# Reshaping a nanobody against a Leptonema illini protein

The starting design was a nanobody that leaned on its target with all three CDR loops and part of its framework. That target was a transcobalamin-like C-terminal domain-containing protein from Leptonema illini. Every structure and outcome here was predicted, and none was measured.

Target sequence: MQPIRIILTGLIALTLLQCGKEPSAPQTSGEVTVEITGKTLTGTIVSGATLLETMDKLKAAGQIQFEASGTGEMTMVDSLNGQKNEGAGDTKRNWLYAHNGKLSPLGIGQLKLNPGDRITWCFVLWQDRESCK

Starting nanobody: QVQLVESGGGLVQAGGSLRLSCAASGFEFGNTPAHWYRQAPGKEREWVAAIGGFEYTGHYADSVKGRFTISRDNAKNTVYLQMNSLKPEDTAVYYCNVPFLKGNGNEYRYWGQGTQVTVSA

Modelled complex:
Amino acid sequence: MQPIRIILTGLIALTLLQCGKEPSAPQTSGEVTVEITGKTLTGTIVSGATLLETMDKLKAAGQIQFEASGTGEMTMVDSLNGQKNEGAGDTKRNWLYAHNGKLSPLGIGQLKLNPGDRITWCFVLWQDRESCK
Amino acid sequence: QVQLVESGGGLVQAGGSLRLSCAASGFEFGNTPAHWYRQAPGKEREWVAAIGGFEYTGHYADSVKGRFTISRDNAKNTVYLQMNSLKPEDTAVYYCNVPFLKGNGNEYRYWGQGTQVTVSA
Repeated sequence: MQPIRIILTGLIALTLLQCGKEPSAPQTSGEVTVEITGKTLTGTIVSGATLLETMDKLKAAGQIQFEASGTGEMTMVDSLNGQKNEGAGDTKRNWLYAHNGKLSPLGIGQLKLNPGDRITWCFVLWQDRESCK
Repeated sequence: QVQLVESGGGLVQAGGSLRLSCAASGFEFGNTPAHWYRQAPGKEREWVAAIGGFEYTGHYADSVKGRFTISRDNAKNTVYLQMNSLKPEDTAVYYCNVPFLKGNGNEYRYWGQGTQVTVSA
């Protein structure tokens, strides 16, 4: 059974009915894809929302569990779906993510998303980080 | 032992420029991402810029985009922040940070002591 894809783009025509102030750009809303170890989830975002905000919404909806330390732009994921980072060492696996097929150098509170973006979470050794796409 | 040492801060007039350096010892930056943060008095520490390890692409907070440039020189084991068109609101202590050490994806405790940047009106 395929899920019904409701693209909550916030119809462009509706955003054109806003009050007479000159908007710098219409806000776009839509879907982002978050894949975690082969399981694909869909988040709804407004363009420019952070990955942290998206992860928080998925957690509040019961679709993922994650624990993090720090706040805002300093946020670091400590565990995802019950799997903690293993820590330092060449034989240790830790959580990393790719943004649109490319390993991200940003924290989840720093990366801003647009509709259509894809996030892939990988639990890998540092030497295998390029496999995270 | 991993150390990060920031330098290059100082007092500058608005519109001026400074280049900050972050020299690493005890590890090589190599293909590891590096970040700059800043903290003004009475404010939370905020992210400023990041440079990726593979493509060396700079990423910037909106407040500094177009004015600041992050770069790296792996031969000198150093990351730089070129700050142009400085404004009084850029006044802060600037820190470099490496969130992804080789073999440790989550070692965020490596912060330098910071370097003070003060921009006068």

Numbering runs sequentially along each chain. The binder's Pro33, His35 and His59 gathered around target Pro105, while its framework residues Tyr37, Trp47 and Trp111 covered target Glu73, Met74, Leu106 and Gln110. Its Phe54 lay against target Arg129 and Glu130, and CDR3 reached target Gly89 and Trp126. Each variant was built on the best binder so far, the parent sequence.

## 1. Positions 52 and 102

With Gly52 to His in CDR2 and Lys102 to Arg in CDR3, predicted affinity fell sharply. The glycine had grazed target Pro105, and the lysine had rested on target Trp126. No reliable pose emerged to explain the loss.

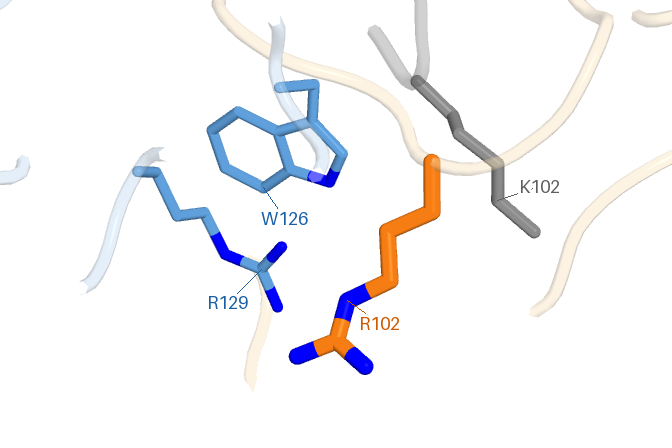
Lys102 to Arg, with the old side chain gray, the new one orange, and target Trp126 and Arg129 blue. In every panel, a dashed line is a polar contact in that particular model; the description keeps to bonds found in a majority of the models.

## 2. Positions 33 and 52

Pro33 to Asn in CDR1, with Gly52 to Asn, was strongly disfavored by the calculation. Both original residues had bordered target Pro105. Polar amides may suit that nonpolar ring poorly, though the variant could not be placed with confidence.

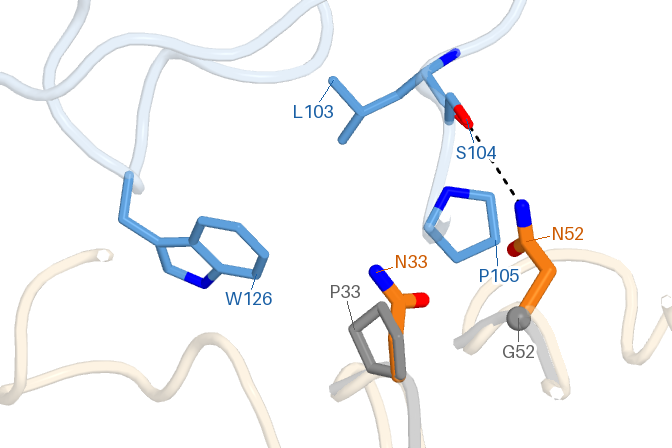
Pro33 to Asn and Gly52 to Asn, with target Leu103, Pro105 and Trp126.

## 3. Positions 103 and 108

In CDR3, Gly103 to Thr and Tyr108 to Asn made the modelled interface deteriorate badly. The glycine had formed a backbone hydrogen bond with target Gly89, whereas the tyrosine had no steady partner. The new pose was too uncertain to interpret.

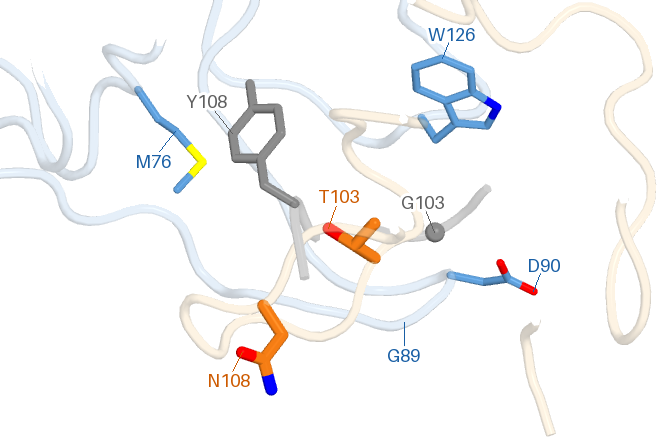
Gly103 to Thr and Tyr108 to Asn, laid onto the earlier pose, with target Met76, Gly89 and Trp126.

## 4. Positions 32 and 104

With Thr32 to Ala in CDR1 and Asn104 to Phe in CDR3, predicted affinity rose. Unlike the threonine, the alanine settled against target Trp126. The phenylalanine gave up the asparagine's faint contact with target Ala88 and Gly89, and binder His59 left target Pro105. A methyl against an aromatic ring may have helped, but neither substitution was tested alone. Both were carried forward.

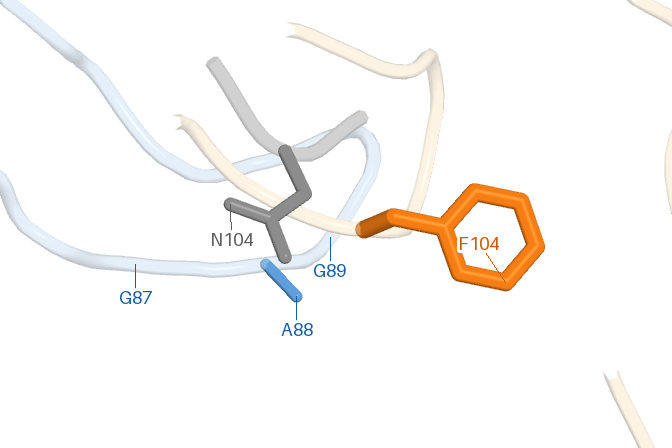
Asn104 to Phe, with target Gly87, Ala88 and Gly89.

## 5. Positions 52 and 54

Gly52 to Tyr and Phe54 to Asp, both in CDR2, were heavily disfavored by the calculation. The phenylalanine had leaned on target Glu130, which might repel an aspartate. Without a dependable pose, that remained a guess.

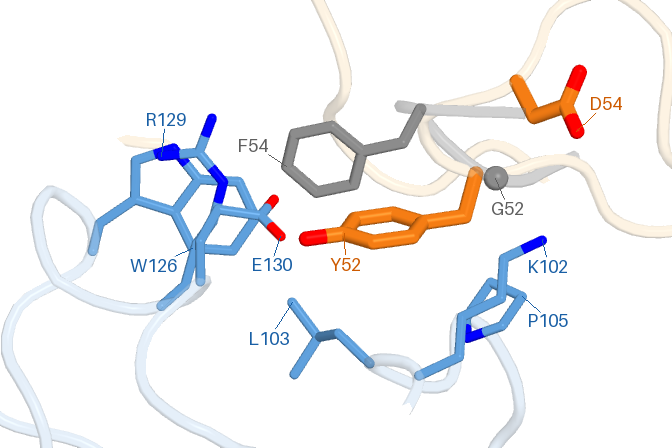
Gly52 to Tyr and Phe54 to Asp, with target Pro105, Arg129 and Glu130.

## 6. Positions 102 and 103

After Lys102 to Ser and Gly103 to Ser, the modelled interface deteriorated severely. In the parent sequence, the lysine lay against target Asp90 and the glycine skimmed target Ala88 and Gly89. The binder now shifted, leaving both serines only glancing contacts around target Asn94.

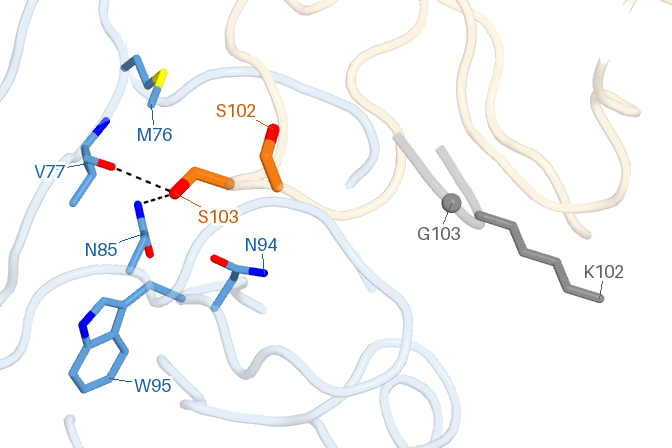
Lys102 to Ser and Gly103 to Ser, the old binder laid onto the new pose, with target Met76, Asn85 and Asn94.

## 7. Positions 31 and 33

Asn31 to Asp and Pro33 to Phe, both in CDR1, improved the modelled interface. The aspartate turned a faint contact with target Arg129 into a salt bridge. Where proline had met only target Pro105, phenylalanine also reached target Leu96, Leu103, Ser104 and Trp126, plausibly burying a largely hydrophobic patch. Binder His59 regained target Pro105, and binder Arg109 hydrogen-bonded to the backbone of target Met74. The pair joined the parent sequence.

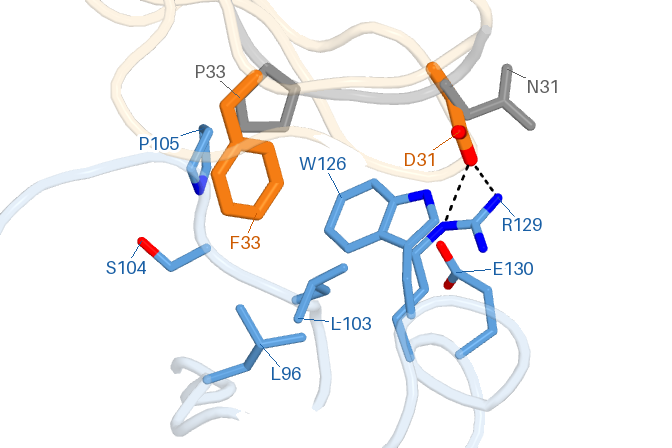
Asn31 to Asp and Pro33 to Phe, with target Leu96, Leu103, Pro105, Trp126 and Arg129.

## 8. Positions 99 and 107

Pro99 to Ile and Glu107 to Ile, in CDR3, sent predicted affinity steeply down. Position 99 lost a light touch on target Met76, and position 107 lost one on target Gly87. Such small changes did not explain the drop.

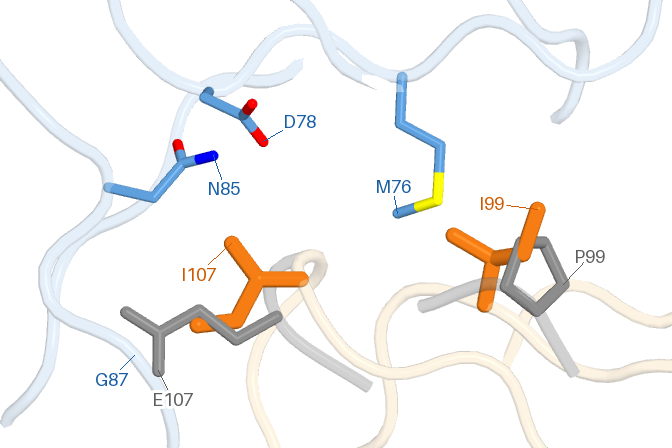
Pro99 to Ile and Glu107 to Ile, with target Met76 and Gly87.

## 9. Positions 52 and 54

When Gly52 to Ile accompanied Phe54 to Glu, predicted affinity fell. The isoleucine nestled against target Leu103, Pro105 and Trp126. The glutamate formed a salt bridge with target Arg129 but sat near the like charge of target Glu130, and binder Arg109 lost its hydrogen bond. Repulsion and the missing ring may have outweighed the added packing.

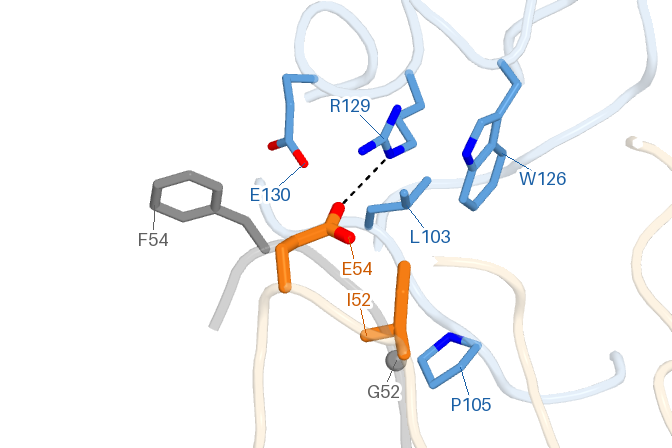
Gly52 to Ile and Phe54 to Glu, with target Leu103, Pro105, Arg129 and Glu130.

## 10. Positions 54 and 100

Phe54 to Tyr, with Phe100 to Leu in CDR3, was strongly disfavored by the calculation. The original rings had contacted target Glu130 and Asn94, respectively. Although both substitutions were conservative, no trustworthy pose remained, and the cause was unclear.

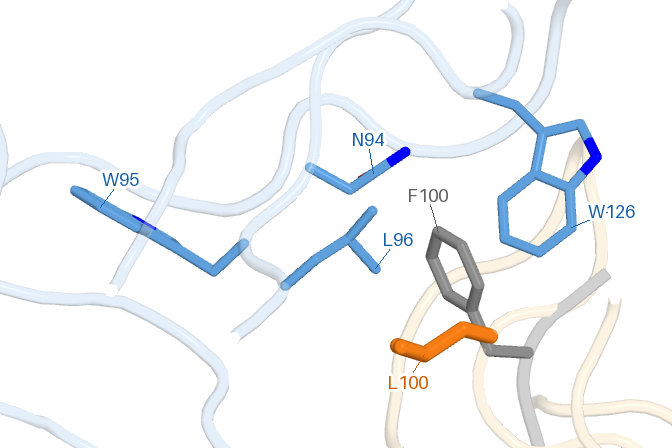
Phe100 to Leu, with target Asn94, Leu96 and Trp126.

## 11. Positions 55 and 57

Glu55 to Asn and Thr57 to Asp, in CDR2, left predicted affinity about level. The salt bridge to the target's Lys102 passed from position 55 to the previously idle 57, apparently an even trade. The parent sequence stood.

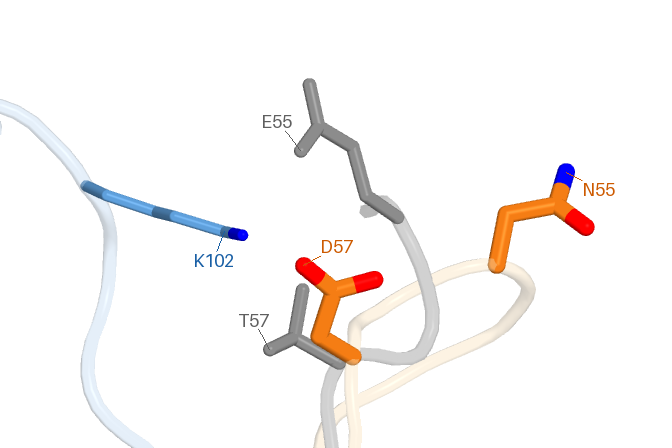
Glu55 to Asn and Thr57 to Asp, with target Lys102.

## 12. Positions 32 and 107

With Ala32 to Phe and Glu107 to Phe, the modelled interface deteriorated. Phe32 pressed on target Trp126, which the alanine by now only brushed, while Phe107 lost the glutamate's light contacts. The contacts offered no clear explanation.

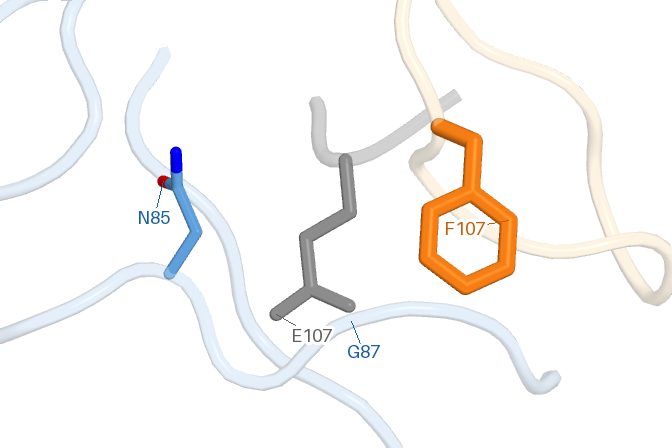
Glu107 to Phe, with target Asn85 and Gly87.

## 13. Positions 31 and 107

Asp31 to Trp and Glu107 to Gln brought a large fall in predicted affinity. The salt bridge to target Arg129 gave way to marginal tryptophan contacts, although the glutamine sat more firmly on target Met76. Removing either negative charge could have been costly.

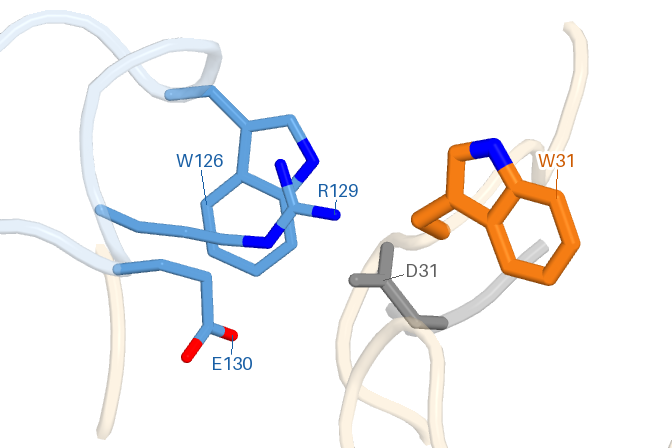
Asp31 to Trp, with target Trp126, Arg129 and Glu130.

## 14. Positions 54 and 109

Following Phe54 to Arg and, in CDR3, Arg109 to Ile, the modelled interface deteriorated greatly. Neither newcomer found a steady partner. Packing against target Glu130, Met74 and Met76 vanished from these positions, along with the hydrogen bond to Met74, which probably contributed.

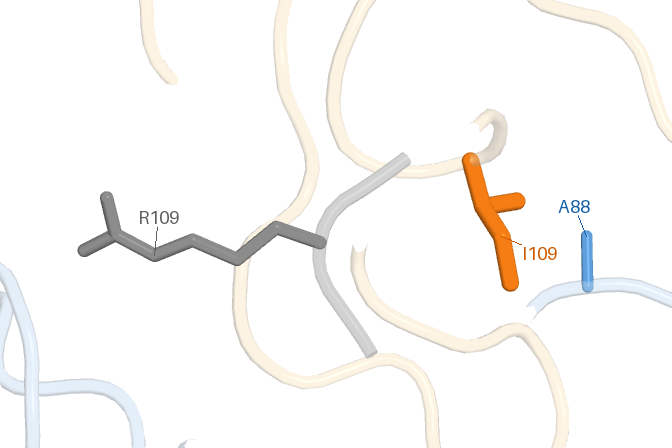
Arg109 to Ile, the old binder laid onto the new pose, with target Ala88.

## 15. Positions 103 and 107

Gly103 to Trp and Glu107 to Asp made little difference to predicted affinity. The tryptophan found target Trp126, so position 103 could accept bulk, while the aspartate kept its charge without any lasting contact. Neither was retained.

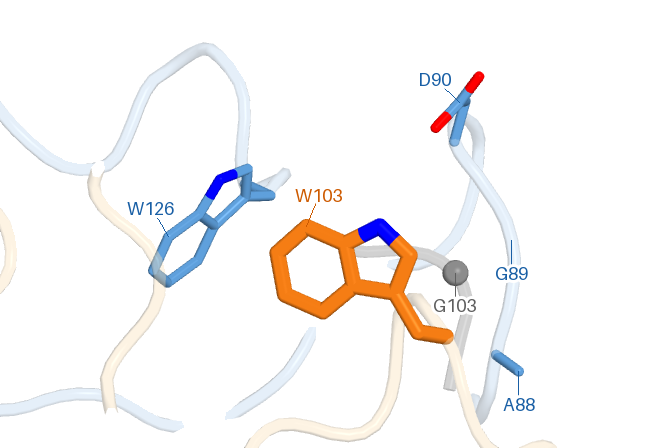
Gly103 to Trp, with target Ala88, Gly89 and Trp126.

## 16. Positions 52 and 99

Gly52 to Ile with Pro99 to Ile was favored by the calculation. Ile52 packed against target Leu103 and Pro105, where glycine had offered little, while position 99 still just grazed target Met76. Binder Phe54 gained target Trp126 and Arg129, although binder Asp31 and Glu55 lost their salt bridges. Each isoleucine had appeared in a disfavored variant, suggesting that its earlier companion was the liability, or that the two worked together. Both were kept.

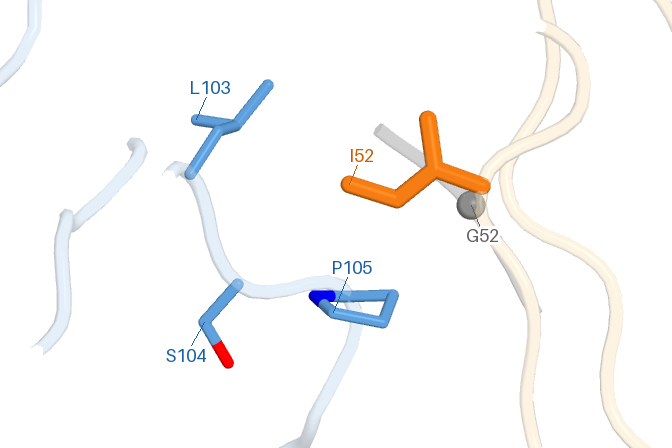
Gly52 to Ile, with target Leu103, Ser104 and Pro105.

## What this target wants

Variant 16 was the best overall, with a confidently modelled interface and predicted affinity far above the start. It carried Asp31, Ala32, Phe33, Ile52, Ile99 and Phe104.

Final sequence: QVQLVESGGGLVQAGGSLRLSCAASGFEFGDAFAHWYRQAPGKEREWVAAIIGFEYTGHYADSVKGRFTISRDNAKNTVYLQMNSLKPEDTAVYYCNVIFLKGFGNEYRYWGQGTQVTVSA

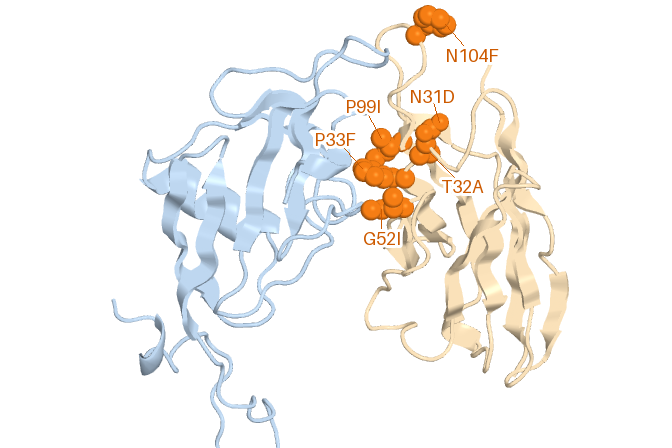
The final complex, target pale blue and binder pale orange, with side chains changed from the start as orange spheres.

The predictions favored hydrophobic cover for target Leu96, Leu103, Pro105 and Trp126, supplied by phenylalanines at binder positions 33 and 54 and an isoleucine at 52. The framework aromatics Tyr37, Trp47 and Trp111, never varied, held the region around target Met74. CDR3 added backbone hydrogen bonds to target Ala88 and Gly89, and laid the long side chain of Arg109 on target Met76.

The calculation disfavored variants with polar side chains at binder position 52, a charge at 54, or no acid at 107, though substitutions always came in pairs, leaving individual blame uncertain. Salt bridges from the loops could move or even disappear, so the predictions pointed above all to close nonpolar packing around target Pro105 and Trp126.